Notebook on a computed minibinder for a bacterial RidA family protein

The target is a bacterial protein of the RidA family, a group best known for clearing reactive enamine and imine intermediates; the sequence used here may be only one domain of it.

Target sequence: MKYTVLLLLLFVNSALLAQDNGIVKEKWHWDNKLKQDTTAGYAQVVKVGNVLYISGAVSTEITPGGITQVYRALERSLKSFGATFQNVVKENLYTTDIEAMKRNNNSRKIFYKNDFPAATWVQVSRLYMPEAKLEVELVAHLPGN

The binder is a 79-residue minibinder built mostly of helices, with a loop-rich C-terminal tail.

Starting binder sequence: DSDIDGMTIEELAAEILRIAEAGDKSEESFRRFRLAIFKAASRDEEELLNVLSKEDKKKIREYLGIVNLPGVEQYFPEN

Folding the sequences together gives this model.
Amino acid sequence: MKYTVLLLLLFVNSALLAQDNGIVKEKWHWDNKLKQDTTAGYAQVVKVGNVLYISGAVSTEITPGGITQVYRALERSLKSFGATFQNVVKENLYTTDIEAMKRNNNSRKIFYKNDFPAATWVQVSRLYMPEAKLEVELVAHLPGN
Amino acid sequence: DSDIDGMTIEELAAEILRIAEAGDKSEESFRRFRLAIFKAASRDEEELLNVLSKEDKKKIREYLGIVNLPGVEQYFPEN
Repeated sequence: MKYTVLLLLLFVNSALLAQDNGIVKEKWHWDNKLKQDTTAGYAQVVKVGNVLYISGAVSTEITPGGITQVYRALERSLKSFGATFQNVVKENLYTTDIEAMKRNNNSRKIFYKNDFPAATWVQVSRLYMPEAKLEVELVAHLPGN
Repeated sequence: DSDIDGMTIEELAAEILRIAEAGDKSEESFRRFRLAIFKAASRDEEELLNVLSKEDKKKIREYLGIVNLPGVEQYFPEN
């Protein structure tokens, strides 16, 4: 009986070591893994330890409605592992019209509730999706154990 | 695709469904499909989803399963 428990523990440890050729990743997708893998080959959220790496959310317009739509999409990604915007430590924002984004920044700011992350904003000539005008990606930290 | 800017939520939903039902894989259809979804979502995502029937959403999800349209699958999650 005690050798059976020891063998199970050894088997579990061996399976974990054989699986891990690097870091352990937990993933979340908008759809099942197969569809998103066949669509573009990315996960929407990757969790490593207590860190969430969040793929970009896009909008085709830099209006209060378009910005709100982006940040609601990011909120769904954060919630997939129990985070909020208060867990966000880094924001990267890419836009085709930085001045429009600056004018409408209040639609973004309300999501952070005055607890703003480190942020980089850049104007680009084009995003991956040709009609996109705004894309935002995040890094968030869950509290430690 | 300047006509998309003038469409109502109902018209945008109809356009989304039309493209999905046709199963068109052209780049122009992909662009128009994404634009219609994002335009509707920026106005009222809940209304977009309310005007689409359960069967309409199923057809849209089937289309999304056969095409490469990153960024729009978030509006039609499986279940």

The site on the target mixes several surfaces. Strand residues Trp28, Val58 and Ser59 and loop residues Thr60 and Met129 offer nonpolar or neutral contact, while Glu61 and Glu131 add negative charge. Nearby, a target helix presents Gln69, Arg72, Ala73 and Arg76, and a loop holds Trp30 and Asp31. In the starting model, binder helix 3 lies against the first group through Arg34, Leu35, Phe38 and Lys39, Glu45 on helix 4 pairs with Arg72 and Arg76, and the binder's tail reaches Trp30 and Gln69.

All structures here, and all verdicts on whether a change helps or harms binding, come from computation, not from measurement. Each variant is built on the incumbent, the best design so far, and its mutations are carried forward only if it replaces that incumbent.

The first variant combines S42A, on helix 3, with P77S, in the tail, and the modelled interface improves. Ser42 hydrogen-bonds to the target's Glu61; Ala42 gives that up and packs against the same residue. Pro77 has no steady target contact, whereas Ser77 packs on Trp30 and Asp31 and hydrogen-bonds to Asp31, at both its side chain and its backbone. A small polar side chain probably suits the acidic Asp31, though the two mutations are not separated. Both are carried forward.

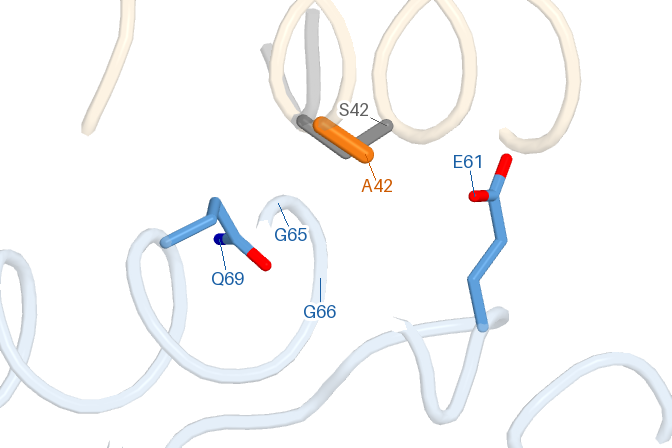
Close-up of S42A, with the old side chain in gray, the new one in orange and target residues Glu61, Gly65, Gly66 and Gln69 in blue. The close-ups each come from a single predicted structure, whose polar contacts are dashed; a bond that most other predictions lack is treated as absent in the text.

The next variant pairs R34Y on helix 3 with R61Y on helix 5, and predicted binding is strongly reduced. In the incumbent, Arg34 packs on the target's Met129 and forms a salt bridge with Glu131, while Arg61 only grazes Asp31. The model no longer settles on a reliable pose, so the new contacts cannot be read. Tyrosine carries no charge to answer Glu131, which may be part of the cost. The incumbent stands.

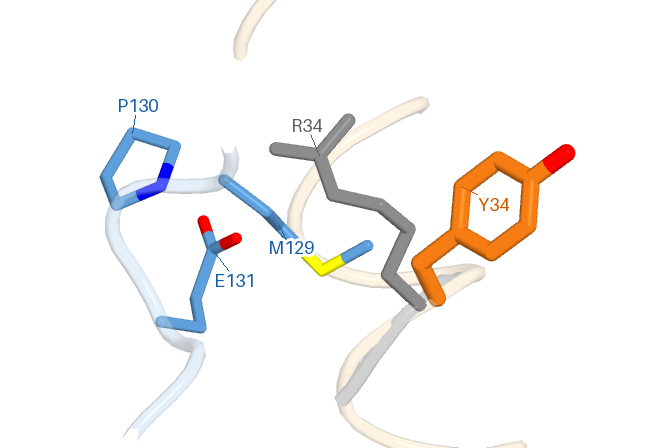
Close-up of R34Y laid onto the earlier design's pose, with target residues Met129, Pro130 and Glu131.

F76E changes a tail residue that makes only slight contact with the target's Asp31. It is predicted to impair binding severely, and the docked arrangement becomes uncertain. The mutation puts a negative charge near an aspartate, so repulsion is a plausible cause, but so small a contact does not fully explain so large a loss. Phe76 stays.

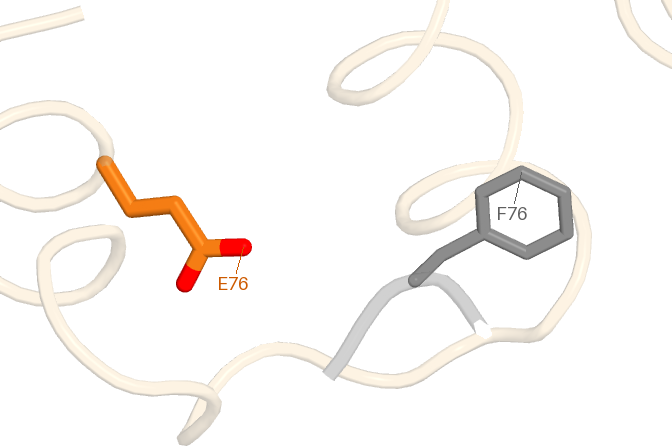
Close-up of F76E laid onto the earlier design's pose, where no target residue is close enough to be drawn.

R34H and Q74W come together in the following variant, and predicted binding is reduced. Arg34 again stands to lose its salt bridge with Glu131. Gln74, in the tail, packs on the target's Trp30, and its backbone hydrogen-bonds to Arg76. No trustworthy pose shows what His34 or Trp74 does instead. Histidine is a weaker source of positive charge than arginine, and tryptophan may be too bulky for its place, but the pair cannot be split. Neither is kept.

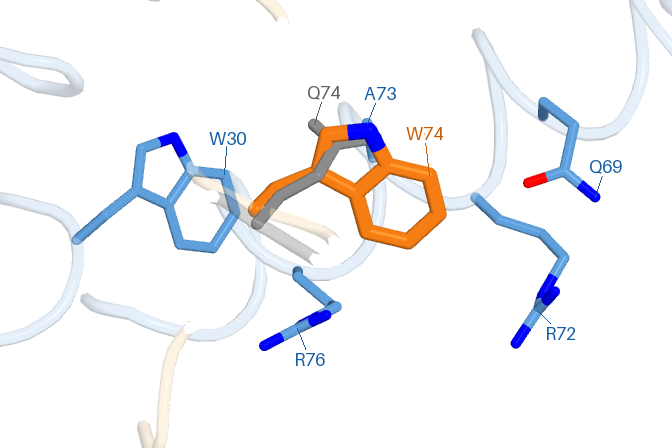
Close-up of Q74W, with target residues Trp30, Gln69, Arg72, Ala73 and Arg76.

P70Q and Q74K both fall in the C-terminal loop, and together they are predicted to be highly deleterious. Pro70 lies lightly against the target's Tyr42 and Met129, and Gln74 has the contacts just described. The model loses confidence in the placement. Lys74 would bring positive charge towards Arg72 and Arg76, a likely penalty, though P70Q may share the blame. The incumbent is unchanged.

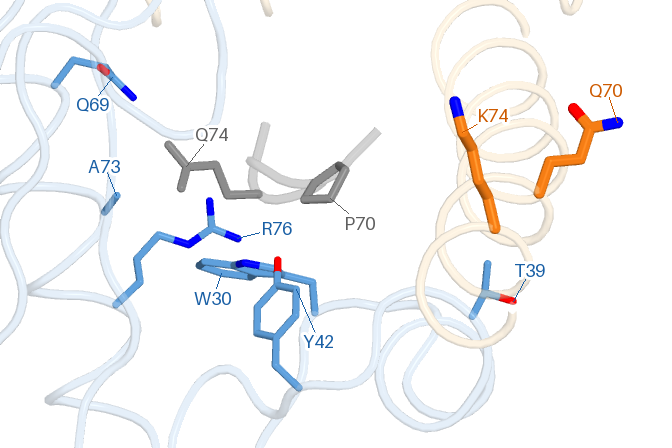
Close-up of Q74K and P70Q laid onto the earlier design's pose, with target residues Trp30, Thr39, Tyr42, Gln69, Ala73 and Arg76.

Q74P is tested alone, and the modelled interface improves. Pro74 still packs on Trp30, adds contact with the target's Ala73 and keeps the backbone hydrogen bond to Arg76. Elsewhere, Phe38 now also packs on Ser59. A compact, nonpolar side chain seems to fit between Trp30 and Ala73 better than a polar one. Q74P joins the incumbent.

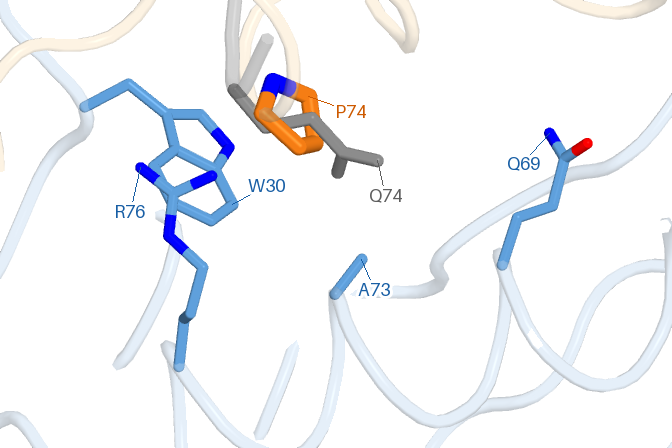
Close-up of Q74P, with target residues Trp30, Gln69, Ala73 and Arg76.

With V51A on helix 4 and N68D in the loop after helix 5, predicted binding is essentially unchanged. Position 51 has no steady target contact before or after, and both Asn68 and Asp68 pack on the target's Thr39. That similarity fits a neutral result. Neither mutation is carried forward.

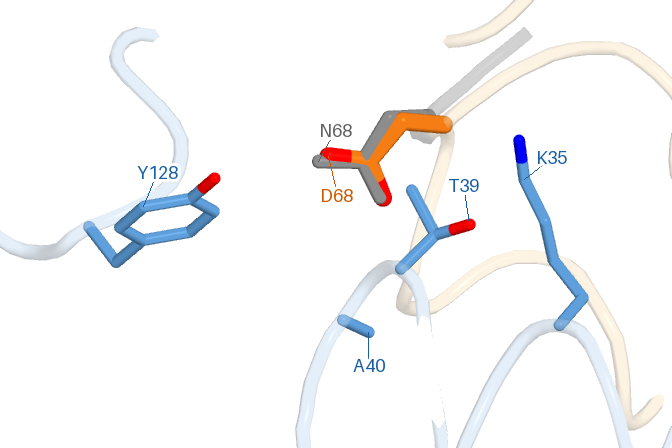
Close-up of N68D, with target residues Lys35, Thr39, Ala40 and Tyr128.

R34M and P74T form the next variant, which is predicted to impair binding badly. Arg34 holds its contacts with Met129 and Glu131, and Pro74 sits on Trp30 and Ala73; afterwards no dependable pose remains. Methionine could still offer nonpolar contact but has no charge for Glu131, while threonine is more polar than proline. Either change could contribute. Arg34 and Pro74 remain.

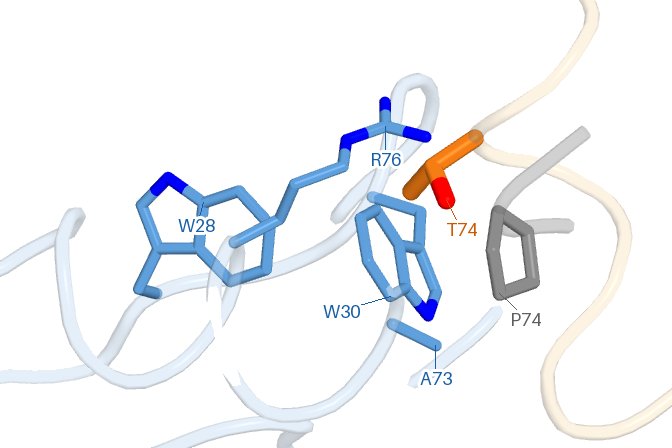
Close-up of P74T laid onto the earlier design's pose, with target residues Trp28, Trp30, Ala73 and Arg76.

E73D and E78K both alter acidic residues in the tail, and the modelled interface deteriorates sharply. Glu73 packs on the target's Trp30, and the backbone of Glu78 hydrogen-bonds to Asp31. The pose is no longer well determined. The shorter Asp73 may cover Trp30 less well; Lys78 near Asp31 should not suffer on charge alone, so the contacts leave its part unexplained. Both glutamates stay.

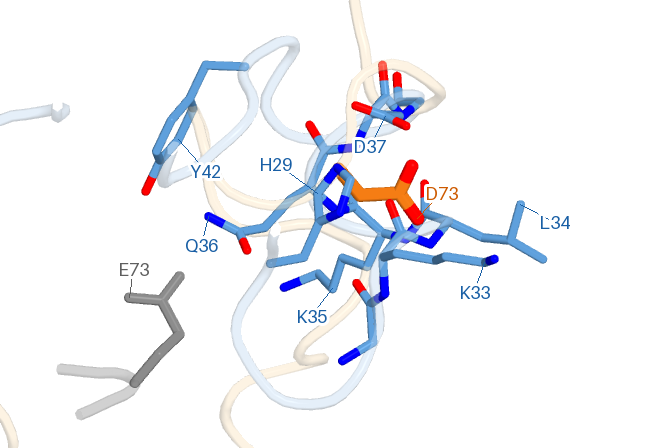
Close-up of E73D laid onto the earlier design's pose, with target residues His29, Asn32, Lys33, Leu34, Lys35, Gln36, Asp37, Thr38 and Tyr42.

E46D on helix 4 is joined by I66V on helix 5, and the pair is predicted to be beneficial. Glu46 has no steady target contact, but Asp46 forms a salt bridge with Arg72, and neighbouring Glu45 also pairs with that arginine. Position 66 touches nothing on the target in either form. Added negative charge beside Arg72 is the likely gain, although I66V is not isolated. Both enter the incumbent.

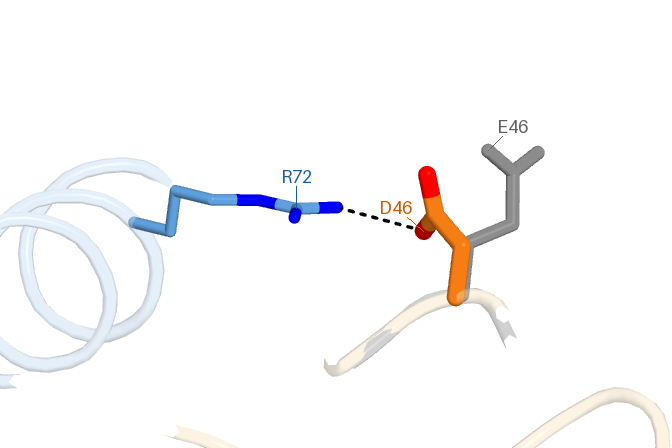
Close-up of E46D, with target residue Arg72.

A41R on helix 3 and N68Q in the loop are tried together, and predicted binding is reduced. Ala41 hardly meets the target's Gln69; Arg41 packs on it but comes close to the like-charged Arg76. Gln68 has less contact with Thr39 than Asn68 does. The binder also shifts, and Pro74 loses Ala73. Charge repulsion at Arg76 is a reasonable suspect. The incumbent keeps Ala41 and Asn68.

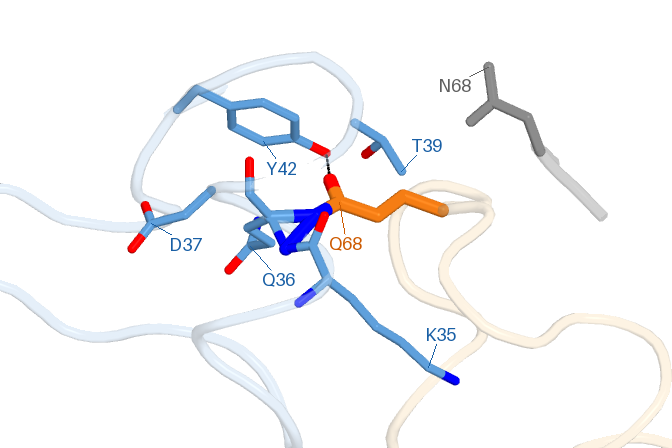
Close-up of N68Q, with the old binder laid onto the new pose and target residues Lys35, Gln36, Asp37, Thr39 and Tyr42.

L35S and F38W change two neighbouring contact positions on helix 3, and predicted binding falls steeply. Leu35 packs on Glu131, but Ser35 scarcely reaches it. Phe38 packs on Val58, Ser59, Thr60, Gln69 and Met129; Trp38 keeps three of these, drops Ser59 and Gln69, and turns up against Glu131 and Ala132. The salt bridge from Glu45 to Arg72 also disappears. Losing nonpolar bulk at 35 and oversizing 38 may both matter. Leu35 and Phe38 are retained.

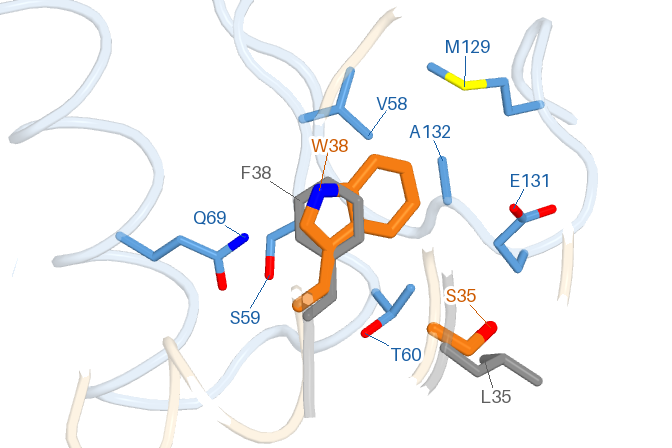
Close-up of F38W and L35S, with target residues Val58, Ser59, Thr60, Gln69, Met129, Glu131 and Ala132.

G71P, a single loop mutation, is predicted to be strongly deleterious. Gly71 only skims the target's Tyr42, Val58 and Met129, and with proline the model finds no convincing placement. The larger residue may simply not fit so near the surface. Gly71 stays.

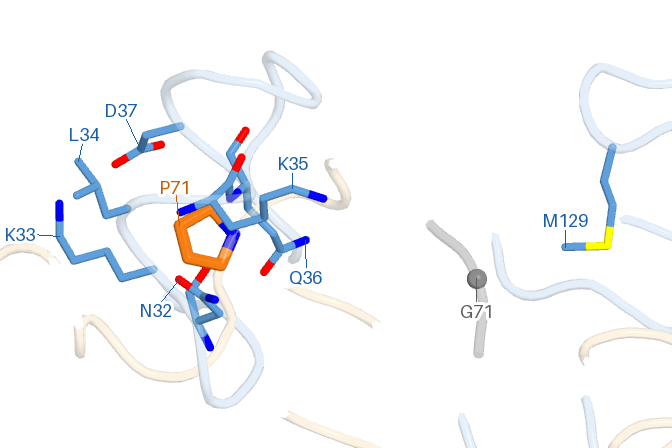
Close-up of G71P laid onto the earlier design's pose, with target residues Asn32, Lys33, Leu34, Lys35, Gln36, Asp37 and Met129.

L49S sits on helix 4, away from the target, and it is predicted to improve binding. Neither Leu49 nor Ser49 has a steady target contact. The one visible gain is Ala41 packing on Gln69, which does not really explain the result. Ser49 is carried forward.

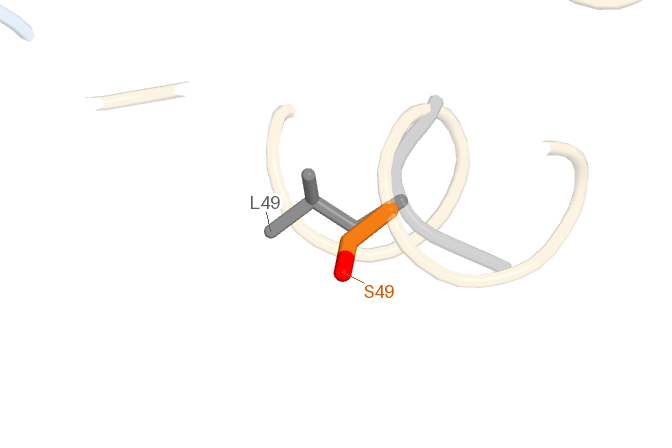
Close-up of L49S, where no target residue is close enough to be drawn.

R43K on helix 3 and Y75F in the tail arrive together, and the modelled interface improves again. Position 43 makes no steady target contact in either form. Tyr75 packs on the target's Gln69, and Phe75 does the same, so the aromatic ring appears to be enough there without the hydroxyl. Ala42 also gains contact with Gly65. Which mutation helps is not resolved, and both are adopted.

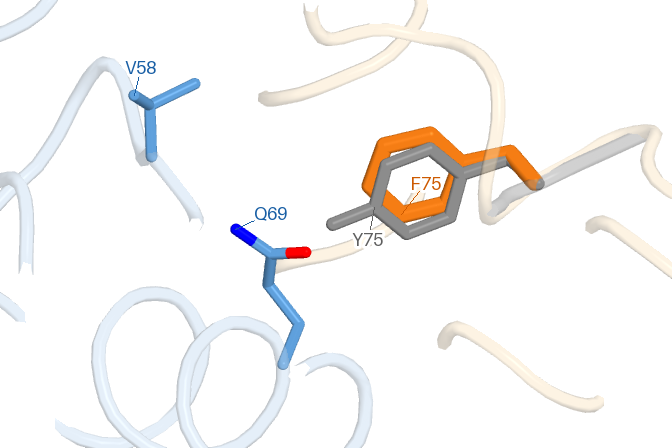
Close-up of Y75F, with target residues Val58 and Gln69.

L69M swaps one nonpolar loop residue for another, and predicted binding is unchanged. Position 69 has no steady target contact either way. Around it, Lys39 gains packing on Glu61, while Leu35 loses Thr60 and Ala41 loses Gln69. The similar size and polarity of the two side chains fit this result. The mutation is not adopted.

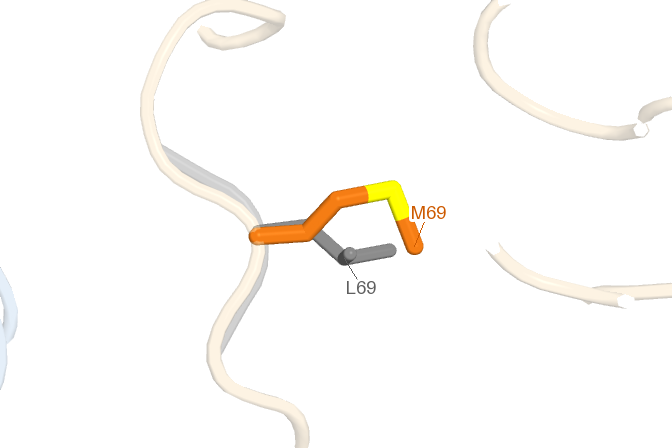
Close-up of L69M, where no target residue is close enough to be drawn.

The overall best is therefore the incumbent set by R43K and Y75F. It carries S42A, P77S, Q74P, E46D, I66V, L49S, R43K and Y75F, and is predicted to bind far better than the starting design, with a confidently modelled interface.

Final binder sequence: DSDIDGMTIEELAAEILRIAEAGDKSEESFRRFRLAIFKAAAKDEDELSNVLSKEDKKKIREYLGVVNLPGVEPFFSEN

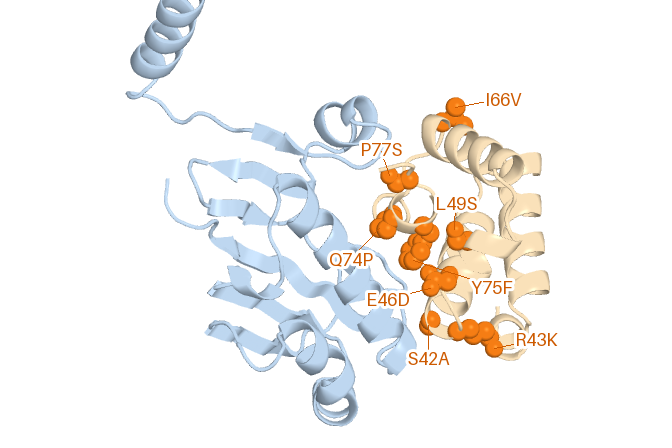
The whole final complex, with the target in pale blue, the binder in pale orange and the side chains that differ from the start as orange spheres.

For this target, the predictions favor a helix that sets nonpolar side chains at 35 and 38 against Thr60, Val58 and Met129, with phenylalanine rather than tryptophan at 38, though L35S and F38W were only tested together. They favor arginine at 34, facing Met129 and Glu131: tyrosine, histidine and methionine all did worse, each alongside a second mutation. Arg31 and Lys39, never varied, also pair with Glu131 and Glu61. Small residues suit 41 and 42, and a positive charge at 41 is best avoided near Arg76. Acidic residues at 45 and 46 answer Arg72. In the tail, the predictions favor glutamate at 73 and proline at 74 against Trp30, an aromatic ring at 75 over Gln69, and serine at 77 for Asp31. Gly71 and Phe76 are better left alone, since G71P and F76E each failed singly in the model, and bulk, positive charge or added polarity at 74 looks unfavorable. The gain from L49S is a reminder that positions away from the target can matter for reasons the contacts do not show.